# Fitting a minibinder to a DUF1905 domain-containing protein

The binder covers a two-part surface on its target, a DUF1905 domain-containing protein from Bacteroidota. One part is built mainly from strands and loops, the other from helices. Both offer aromatic rings and methionines, interspersed with lysines and arginines.

Target sequence: MIRFETILQQFGEKGDKTGWTYIQVPQDLAEQLQPGSRKTFRVKGKIDAFAIKGVALMPMRDGSFMLPVNAAMRKGIHKKKGAMVVVSISVDKTPPAIPPALKECLDDEPKAMEFFQQLTLSNRNYFIKWIEGVKNEMAQAKRIAQTIDALLLKQNFVDMMRAHKAQKQKDKGF

Starting binder, 75 residues: ENTIFFYIPSKDKTVVAVPVDDGKADVTLFDKDANELAFIQVPVSFVPVDFDGEVDENDPEVIKSFEDLIELMED

Here is the predicted structure of the unmutated complex.
């Protein structure tokens, strides 16, 4: 848990149309949350009195992290860029190594499970992070089905993504 | 070694790409209000710009490549 005061900032001076609000988390405070990490990680806690969970902290060039402040957060704290806020955050939990719904589908498809187990951990994680990258259960179920189909065709994640891109080009009119 | 922020005018969305270990990139899609819409991890080669170089935000080929990436993320 870290607690600090800061001023809401607006990103997008570069790239001209990216004008959303963010909080800069200083490097020394981010190190207290997750030492040695230069990856996106997730936090929970509060901005003033407004509760947040599962919010991505994204690393910046200077070693600080950016916390995006969406419209719901801005309305909840009644503040905009230039205002002082109190940030109280801790690391939000890490997802399971394999989504339970994916495991169920793999258990029911021995040939897909066989190919999945032949993949390196790095290659398995591409699928897992892709499935976990959407919050909607129907969207997750669709991605699980696509993963099983790819595995039955002996496609790794890169193969599957290239096939999806090729299929979209055919669907747009040839 | 830079985090890339790429605004896509046709979609009114922003892609944030972060280079991470083992030649991978974390890619997060946001709408205009900074709501997270999707997250994927991909090889760095899927990101159509160099993390060490300058990004030409007006290059039509770069824009199209990010539009294609978004389509993979939104499905």
């Amino acid at each position: 848990m870290i607690r600090f005061e800061t001023i809401l900032q607006q990103f997008g001076e570069k790239g001209d149309k990216t004008g959303w609000t963010y909080i800069q988390v200083p490097q020394d405070l981010a190190e207290q949350l997750q030492p040695g990490s230069r990856k996106t990680f997730r936090v929970k806690g509060k901005i003033d009195a407004f509760a947040i969970k599962g919010v991505a902290l994204m690393p910046m060039r200077d070693g600080s992290f950016m916390l995006p402040v969406n419209a719901a957060m801005r309305k909840g704290i009644h503040k905009k860029k230039g205002a002082m806020v109190v940030v109280s955050i801790s690391v939000d939990k890490t997802p399971p190594a394999i989504p339970p719904a994916l495991k169920e589908c793999l258990d029911d498809e021995p040939k897909a499970m066989e190919f999945f187990q032949q993949l390196t951990l790095s290659n398995r994680n591409y699928f897992i992070k892709w499935i976990e990258g959407v919050k909607n259960e129907m969207a997750q179920a669709k991605r699980i089905a696509q993963t099983i189909d790819a595995l039955l065709l002996k496609q790794n994640f890169v193969d599957m993504m290239r096939a999806h891109k090729a299929q979209k080009q055919k669907d747009k009119g040839f | 070694e830079n985090t890339i922020f790429f605004y896509i005018p046709s979609k009114d969305k922003t892609v944030v790409a972060v280079p991470v270990d083992d030649g991978k990139a974390d890619v997060t899609l946001f709408d205009k209000d900074a709501n997270e819409l999707a997250f994927i991890q991909v090889p760095v080669s899927f990101v159509p710009v160099d993390f060490d170089g300058e990004v030409d935000e007006n290059d039509p080929e770069v824009i199209k490549s990010f539009e294609d990436l978004i389509e993979l993320m939104e499905d």

At the outset, binder F5, V16 and F30 cover the region around target W20 and M58. The binder's fourth strand runs past target Y126, K129 and W130, and its helix reaches target M161.

Every structure and outcome described here comes from computation rather than measurement. Each step starts from the best design so far and is judged against it.

## Step 1: T28H+L72F

The predicted effect of T28H+L72F is positive. In the binder's third strand, T28 has no steady partner, whereas histidine hydrogen-bonds to target T40 and rests against T40 and M58. In the helix, L72 meets target M161, while the broader phenylalanine also reaches W130, F157 and H164. Either ring may help by covering more surface, and both changes are kept.

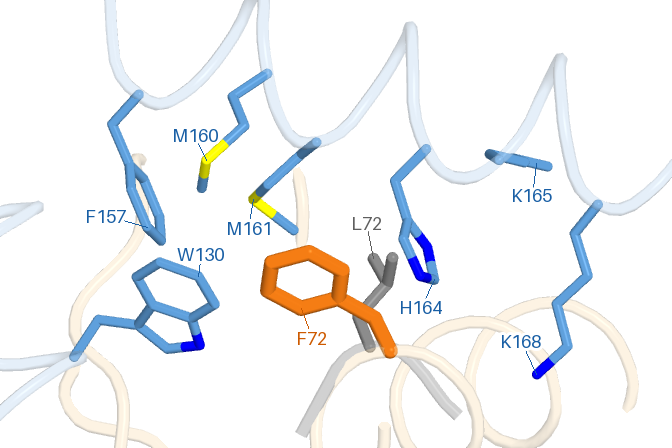
L72F, with the old side chain gray, the new one orange, and target residues including W130, F157, M161 and H164 blue. Throughout, dashed lines are the polar contacts of just the one model drawn; a bond that most other predictions lack is treated as absent in the text.

## Step 2: N2W+P43L

N2W+P43L has a strongly negative predicted effect and is dropped. Binder loop residue N2 hydrogen-bonds to target R61, and P43 in the fourth strand lies against target Y126 and V158. The variant cannot be placed reliably, so a lost polar bond or a poorer fit without proline remains conjecture.

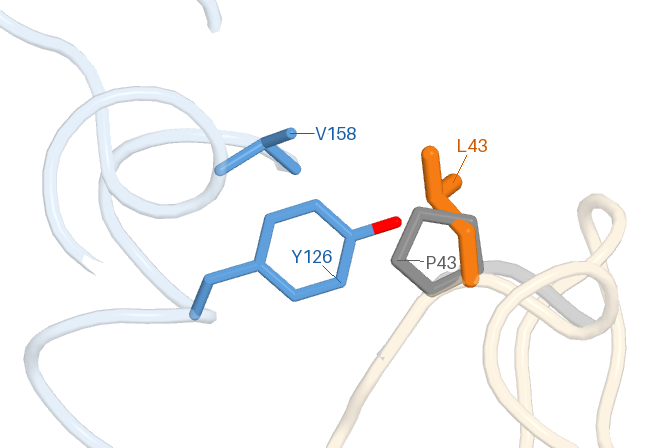
P43L laid onto the earlier design's pose, beside target Y126 and V158.

## Step 3: F30H+L37M+Q41K

For F30H+L37M+Q41K, the predicted effect is sharply negative. Beforehand, binder F30 covers target W20, M58 and P68, L37 grazes G133 and V134, and Q41 lies along Y126 and K129. Histidine may be too polar for the first patch, and lysine may repel K129, but the rejected variant gives no dependable structure to check.

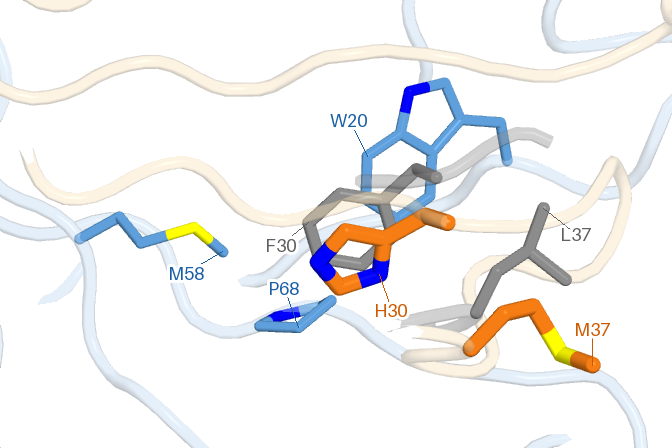
F30H and L37M, with target W20, M58 and P68.

## Step 4: K24N

K24N is about neutral in predicted effect. This third-strand residue trades a hydrogen bond to target S122 for one to Y126, while still leaning on that ring. The exchange seems even, and lysine stays.

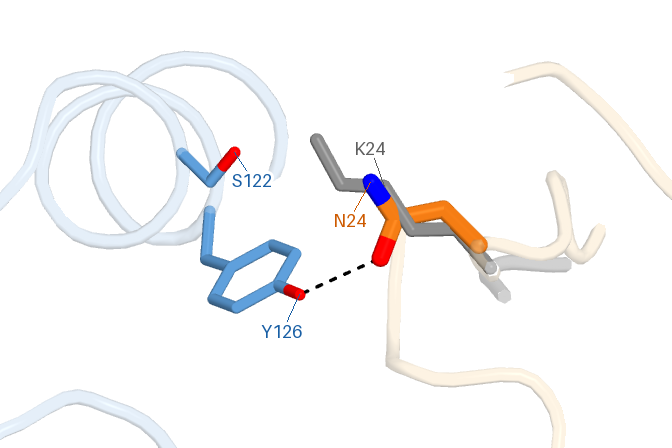
K24N beside target S122 and Y126.

## Step 5: T14M+E36Q+Q41W+L69V

Together, T14M+E36Q+Q41W+L69V have a large negative predicted effect, and none is kept. E36Q removes the charge behind a salt bridge to target R42. Bulkier residues replace binder T14, against target T18 and W20, and Q41, against Y126 and K129. Helix residue L69 only brushes target M161. With the variant's placement uncertain, the cause is unresolved.

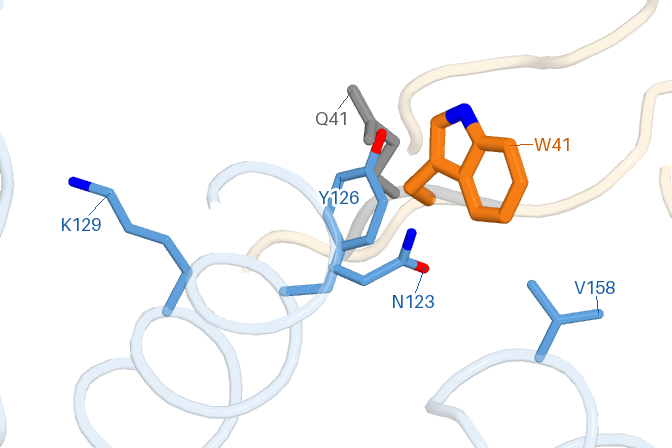
Q41W among target N123, Y126, K129 and V158.

## Step 6: I40M

With I40M alone, the predicted effect is positive, and the change carries forward. Both side chains rest on target W130 from the fourth strand, and a salt bridge appears elsewhere between binder E1 and target R38. Flexible, unbranched methionine may fit the ring better, though the contacts do not establish this.

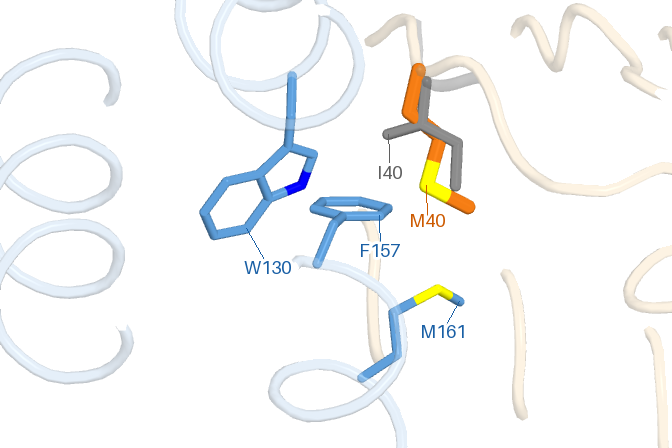
I40M near target W130, F157 and M161.

## Step 7: V18T+V42A+F46L+F72L

V18T+V42A+F46L+F72L makes little predicted difference and is not adopted. Binder position 18 keeps target P59, and 46 keeps V158 and M161. The short A42 loses M161. L72 gives up target W130 and F157 but retains M161 and H164 and adds K165 and K168. Gains and losses may cancel.

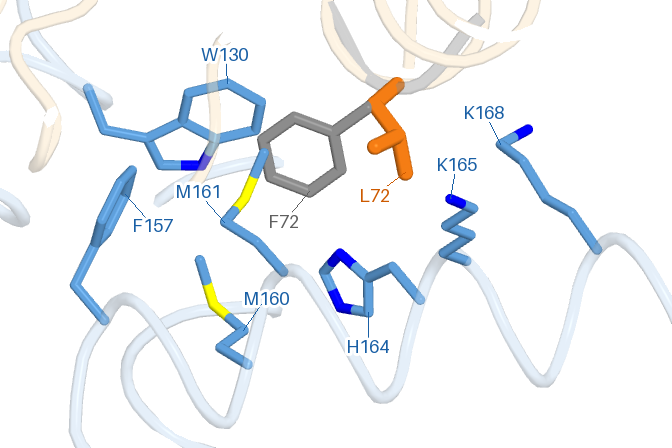
F72L with target W130, F157, M161, H164, K165 and K168.

## Step 8: F39Y+F46L+E71D

A positive predicted effect follows F39Y+F46L+E71D, and all are retained. Binder Y39 preserves the contact with target K129 and the backbone hydrogen bond to G133, and now also presses against G133. Loop residue L46 still covers target V158 and M161, while D71 stays peripheral. Tyrosine's hydroxyl may suit the polar surroundings, but its contribution is not isolated.

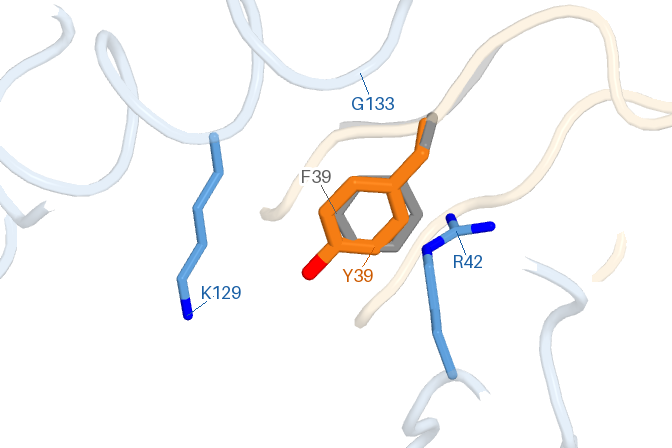
F39Y beside target R42, K129 and G133.

## Step 9: D26Q+F30I+D75Y

The prediction for D26Q+F30I+D75Y is negative, so the set is discarded. Binder position 26 skims target T40 either way. The smaller I30 loses target P68. At the binder's terminus, tyrosine lies against target Q146 and H164 but forfeits aspartate's salt bridge to K142 and hydrogen bond to H164. Losses at either site could matter.

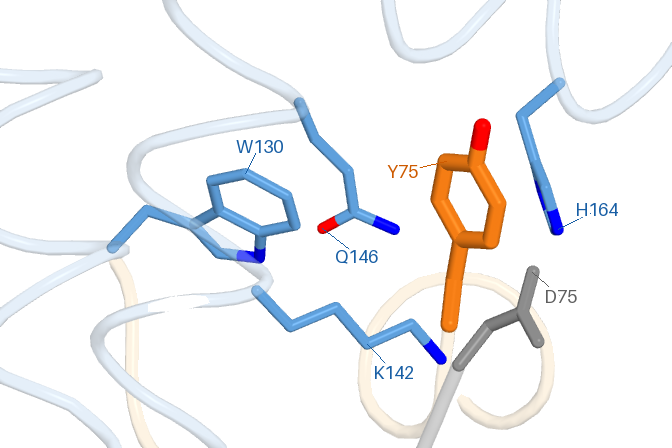
D75Y with target W130, K142, Q146 and H164.

## Step 10: A34M+A38H

A34M+A38H proves strongly negative in the prediction. Binder A34 sits in a loop against target W20 and N70, and A38 in the fourth strand lightly touches G133, V134 and R143. Larger residues may crowd these sites, although no trustworthy arrangement emerges to show it. Both alanines stay.

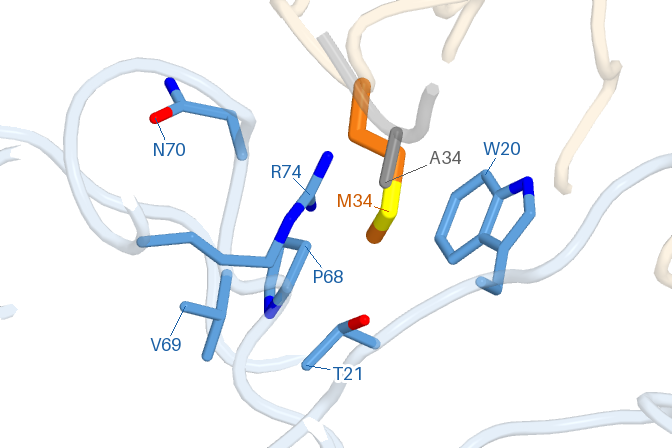
A34M near target W20, P68, N70 and R74.

## Step 11: A34G+D75Q

The predicted effect of A34G+D75Q is negative, and the pair is set aside. Without its methyl group, binder position 34 hardly reaches target W20 and N70. Q75 loses the salt bridge to target K142 but meets W130 and hydrogen-bonds to Q146 and H164. A looser loop or the missing charge could be responsible.

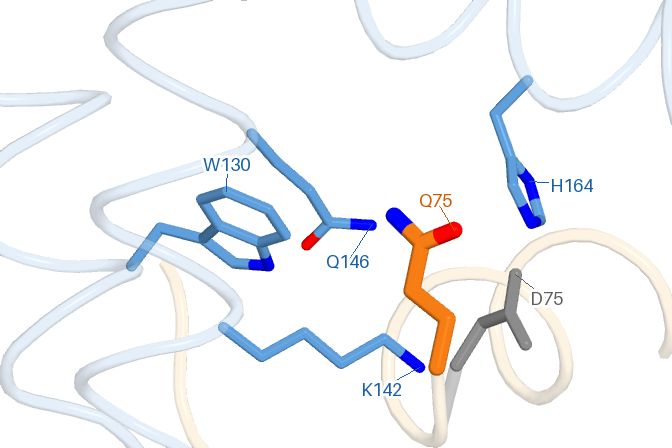
D75Q with target W130, K142, Q146 and H164.

## Step 12: A34G+Y39K+E57D+K64R

A34G+Y39K+E57D+K64R has a heavily negative predicted effect and goes no further. Besides trimming binder A34, it replaces the ring lying on target K129 with a potentially repulsive positive charge. Binder E57 and K64 have little or no target contact to lose. The variant's position is too uncertain to confirm a cause.

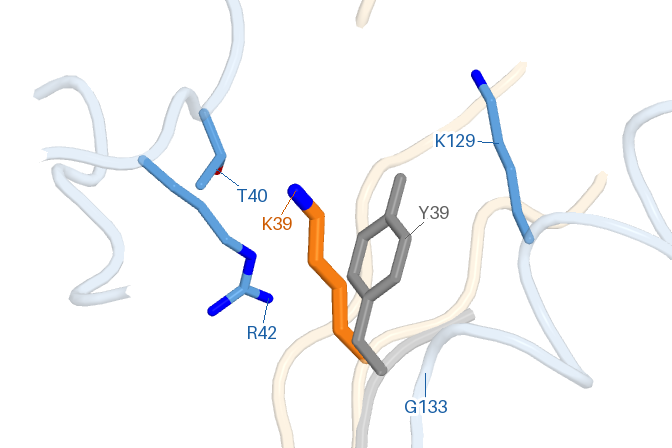
Y39K laid onto the earlier design's pose, near target T40, R42, K129 and G133.

## Step 13: K24D+A38S+S45E+D75Q

For K24D+A38S+S45E+D75Q, the predicted effect is positive, and the whole set is kept. Binder D24 hydrogen-bonds to target Y126 in place of S122, S38 gains a hydrogen bond to target R143, and position 45 still has no steady partner. Q75 exchanges target K142 for W130, Q146 and a backbone hydrogen bond to R143, keeping H164. Since D75Q also appears in step 11, its value may depend on the accompanying changes.

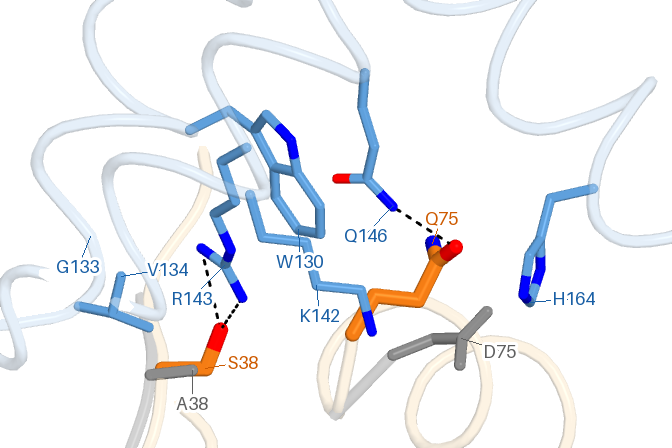
D75Q and A38S with target W130, K142, R143, Q146 and H164.

## Step 14: F6W+D24E+Q75N

F6W+D24E+Q75N yields a negative predicted effect and is dropped. Binder position 6 makes no steady target contact, and E24 engages target Y126 as D24 does. The shorter N75 keeps its polar partners and adds target K142 but loses W130, while binder M40 loses M161. Reduced packing is a plausible cause.

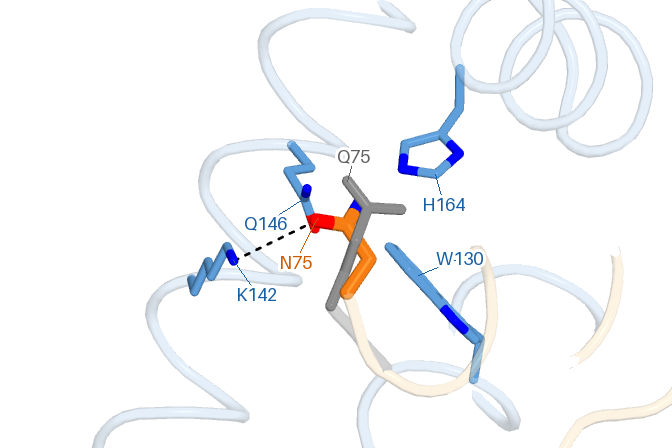
Q75N beside target W130, K142, Q146 and H164.

## Step 15: D24V+L37H+S38L

The predicted effect of D24V+L37H+S38L is strongly negative, and none carries forward. Binder V24 touches target V158 instead of bonding to Y126, H37 remains marginal, and L38 loses the hydrogen bond to target R143. Neighboring binder Y39 also loses K129 and its backbone bond to G133, suggesting that the fourth strand is displaced.

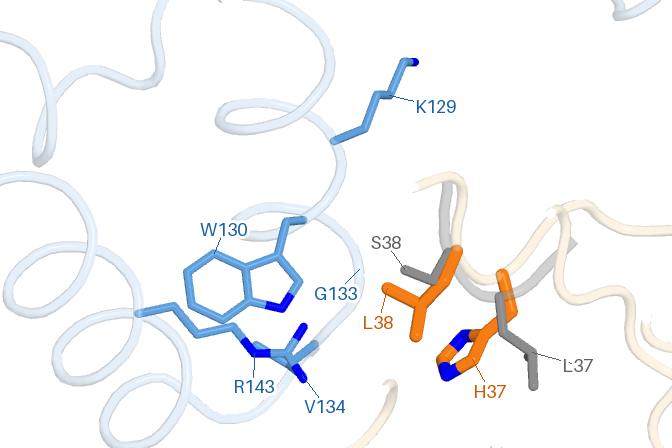
S38L and L37H near target K129, W130, G133, V134 and R143.

## Step 16: S38G

On its own, S38G has a negative predicted effect, so serine stays. The hydrogen bond to target R143 disappears, binder M40 loses target M161, and binder Q75 loses W130 and R143. Serine probably both supplies a polar contact and steadies the strand better than glycine.

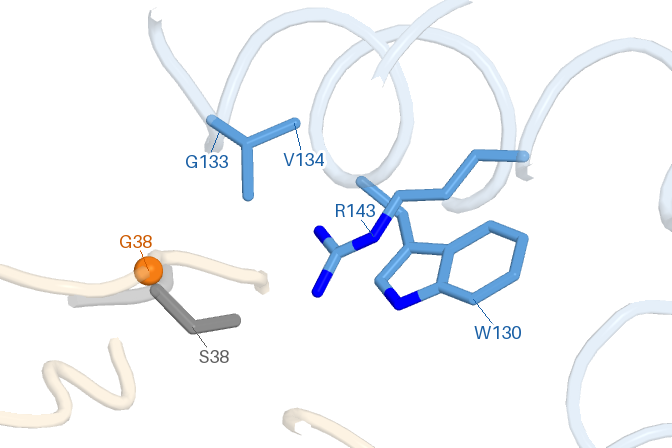
S38G beside target W130, G133, V134 and R143.

## Step 17: N2W+V42Y+D71H

N2W+V42Y+D71H brings a large negative predicted effect and is rejected. Binder W2 rests on target R61 without the hydrogen bond. Y42 adds target F157 and H71 adds H164, yet binder L46 loses M161 and Q75 loses W130 and Q146. The added bulk may unsettle its neighbors.

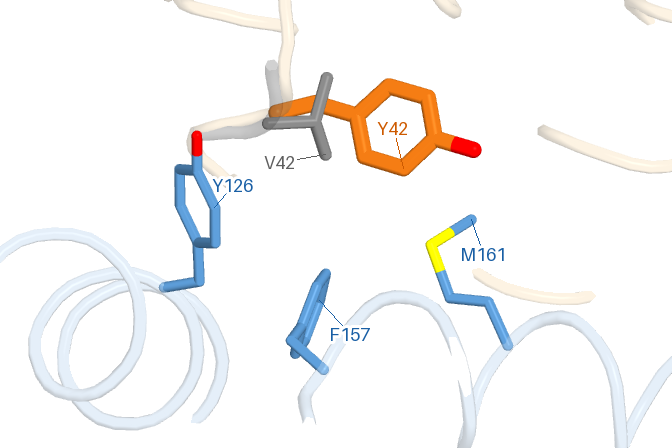
V42Y among target Y126, F157 and M161.

## The resulting design

The best design overall comes from step 13 and is predicted to be far better than the start. It carries K24D+T28H+A38S+F39Y+I40M+S45E+F46L+E71D+L72F+D75Q.

Final sequence: ENTIFFYIPSKDKTVVAVPVDDGDADVHLFDKDANELSYMQVPVELVPVDFDGEVDENDPEVIKSFEDLIDFMEQ

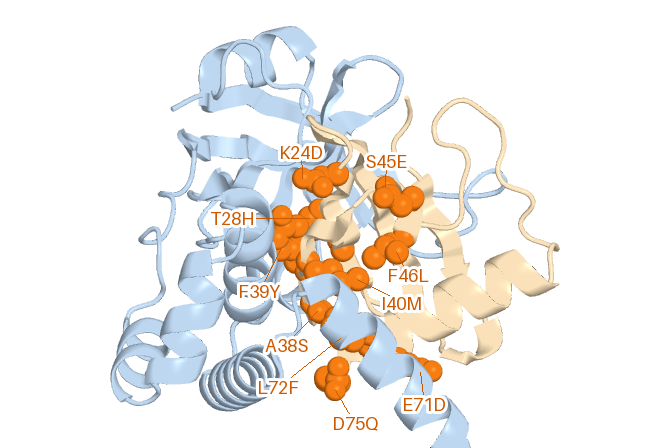
The final complex, with the target pale blue, the binder pale orange, and side chains that differ from the start as orange spheres.

## What this target wants

On the target's helices, the predictions favor nonpolar cover for W130, F157, V158 and M161: binder methionine at 40, valine at 42, proline at 43, leucine at 46 and phenylalanine at 72, though leucine at 72 is tolerated in one combination. Nearby, they favor serine at 38 to bond with target R143 and an aromatic residue at 39, its backbone paired with target G133. Of these, only M40 and S38 are supported by single changes.

On the target's strands and loops, favored designs keep binder F30 and a small A34 against target W20, binder H28 against T40, and an acidic E36 opposite R42. They also carry hydrogen-bonding side chains at binder positions 2, 24 and 75, facing target R61, Y126 and H164 respectively.

The predictions disfavor glycine at binder position 38. Less certainly, because the changes come in groups, they discourage glycine at 34, bulk at 2, 34, 38, 41 or 42, loss of phenylalanine at 30, and lysine facing target K129.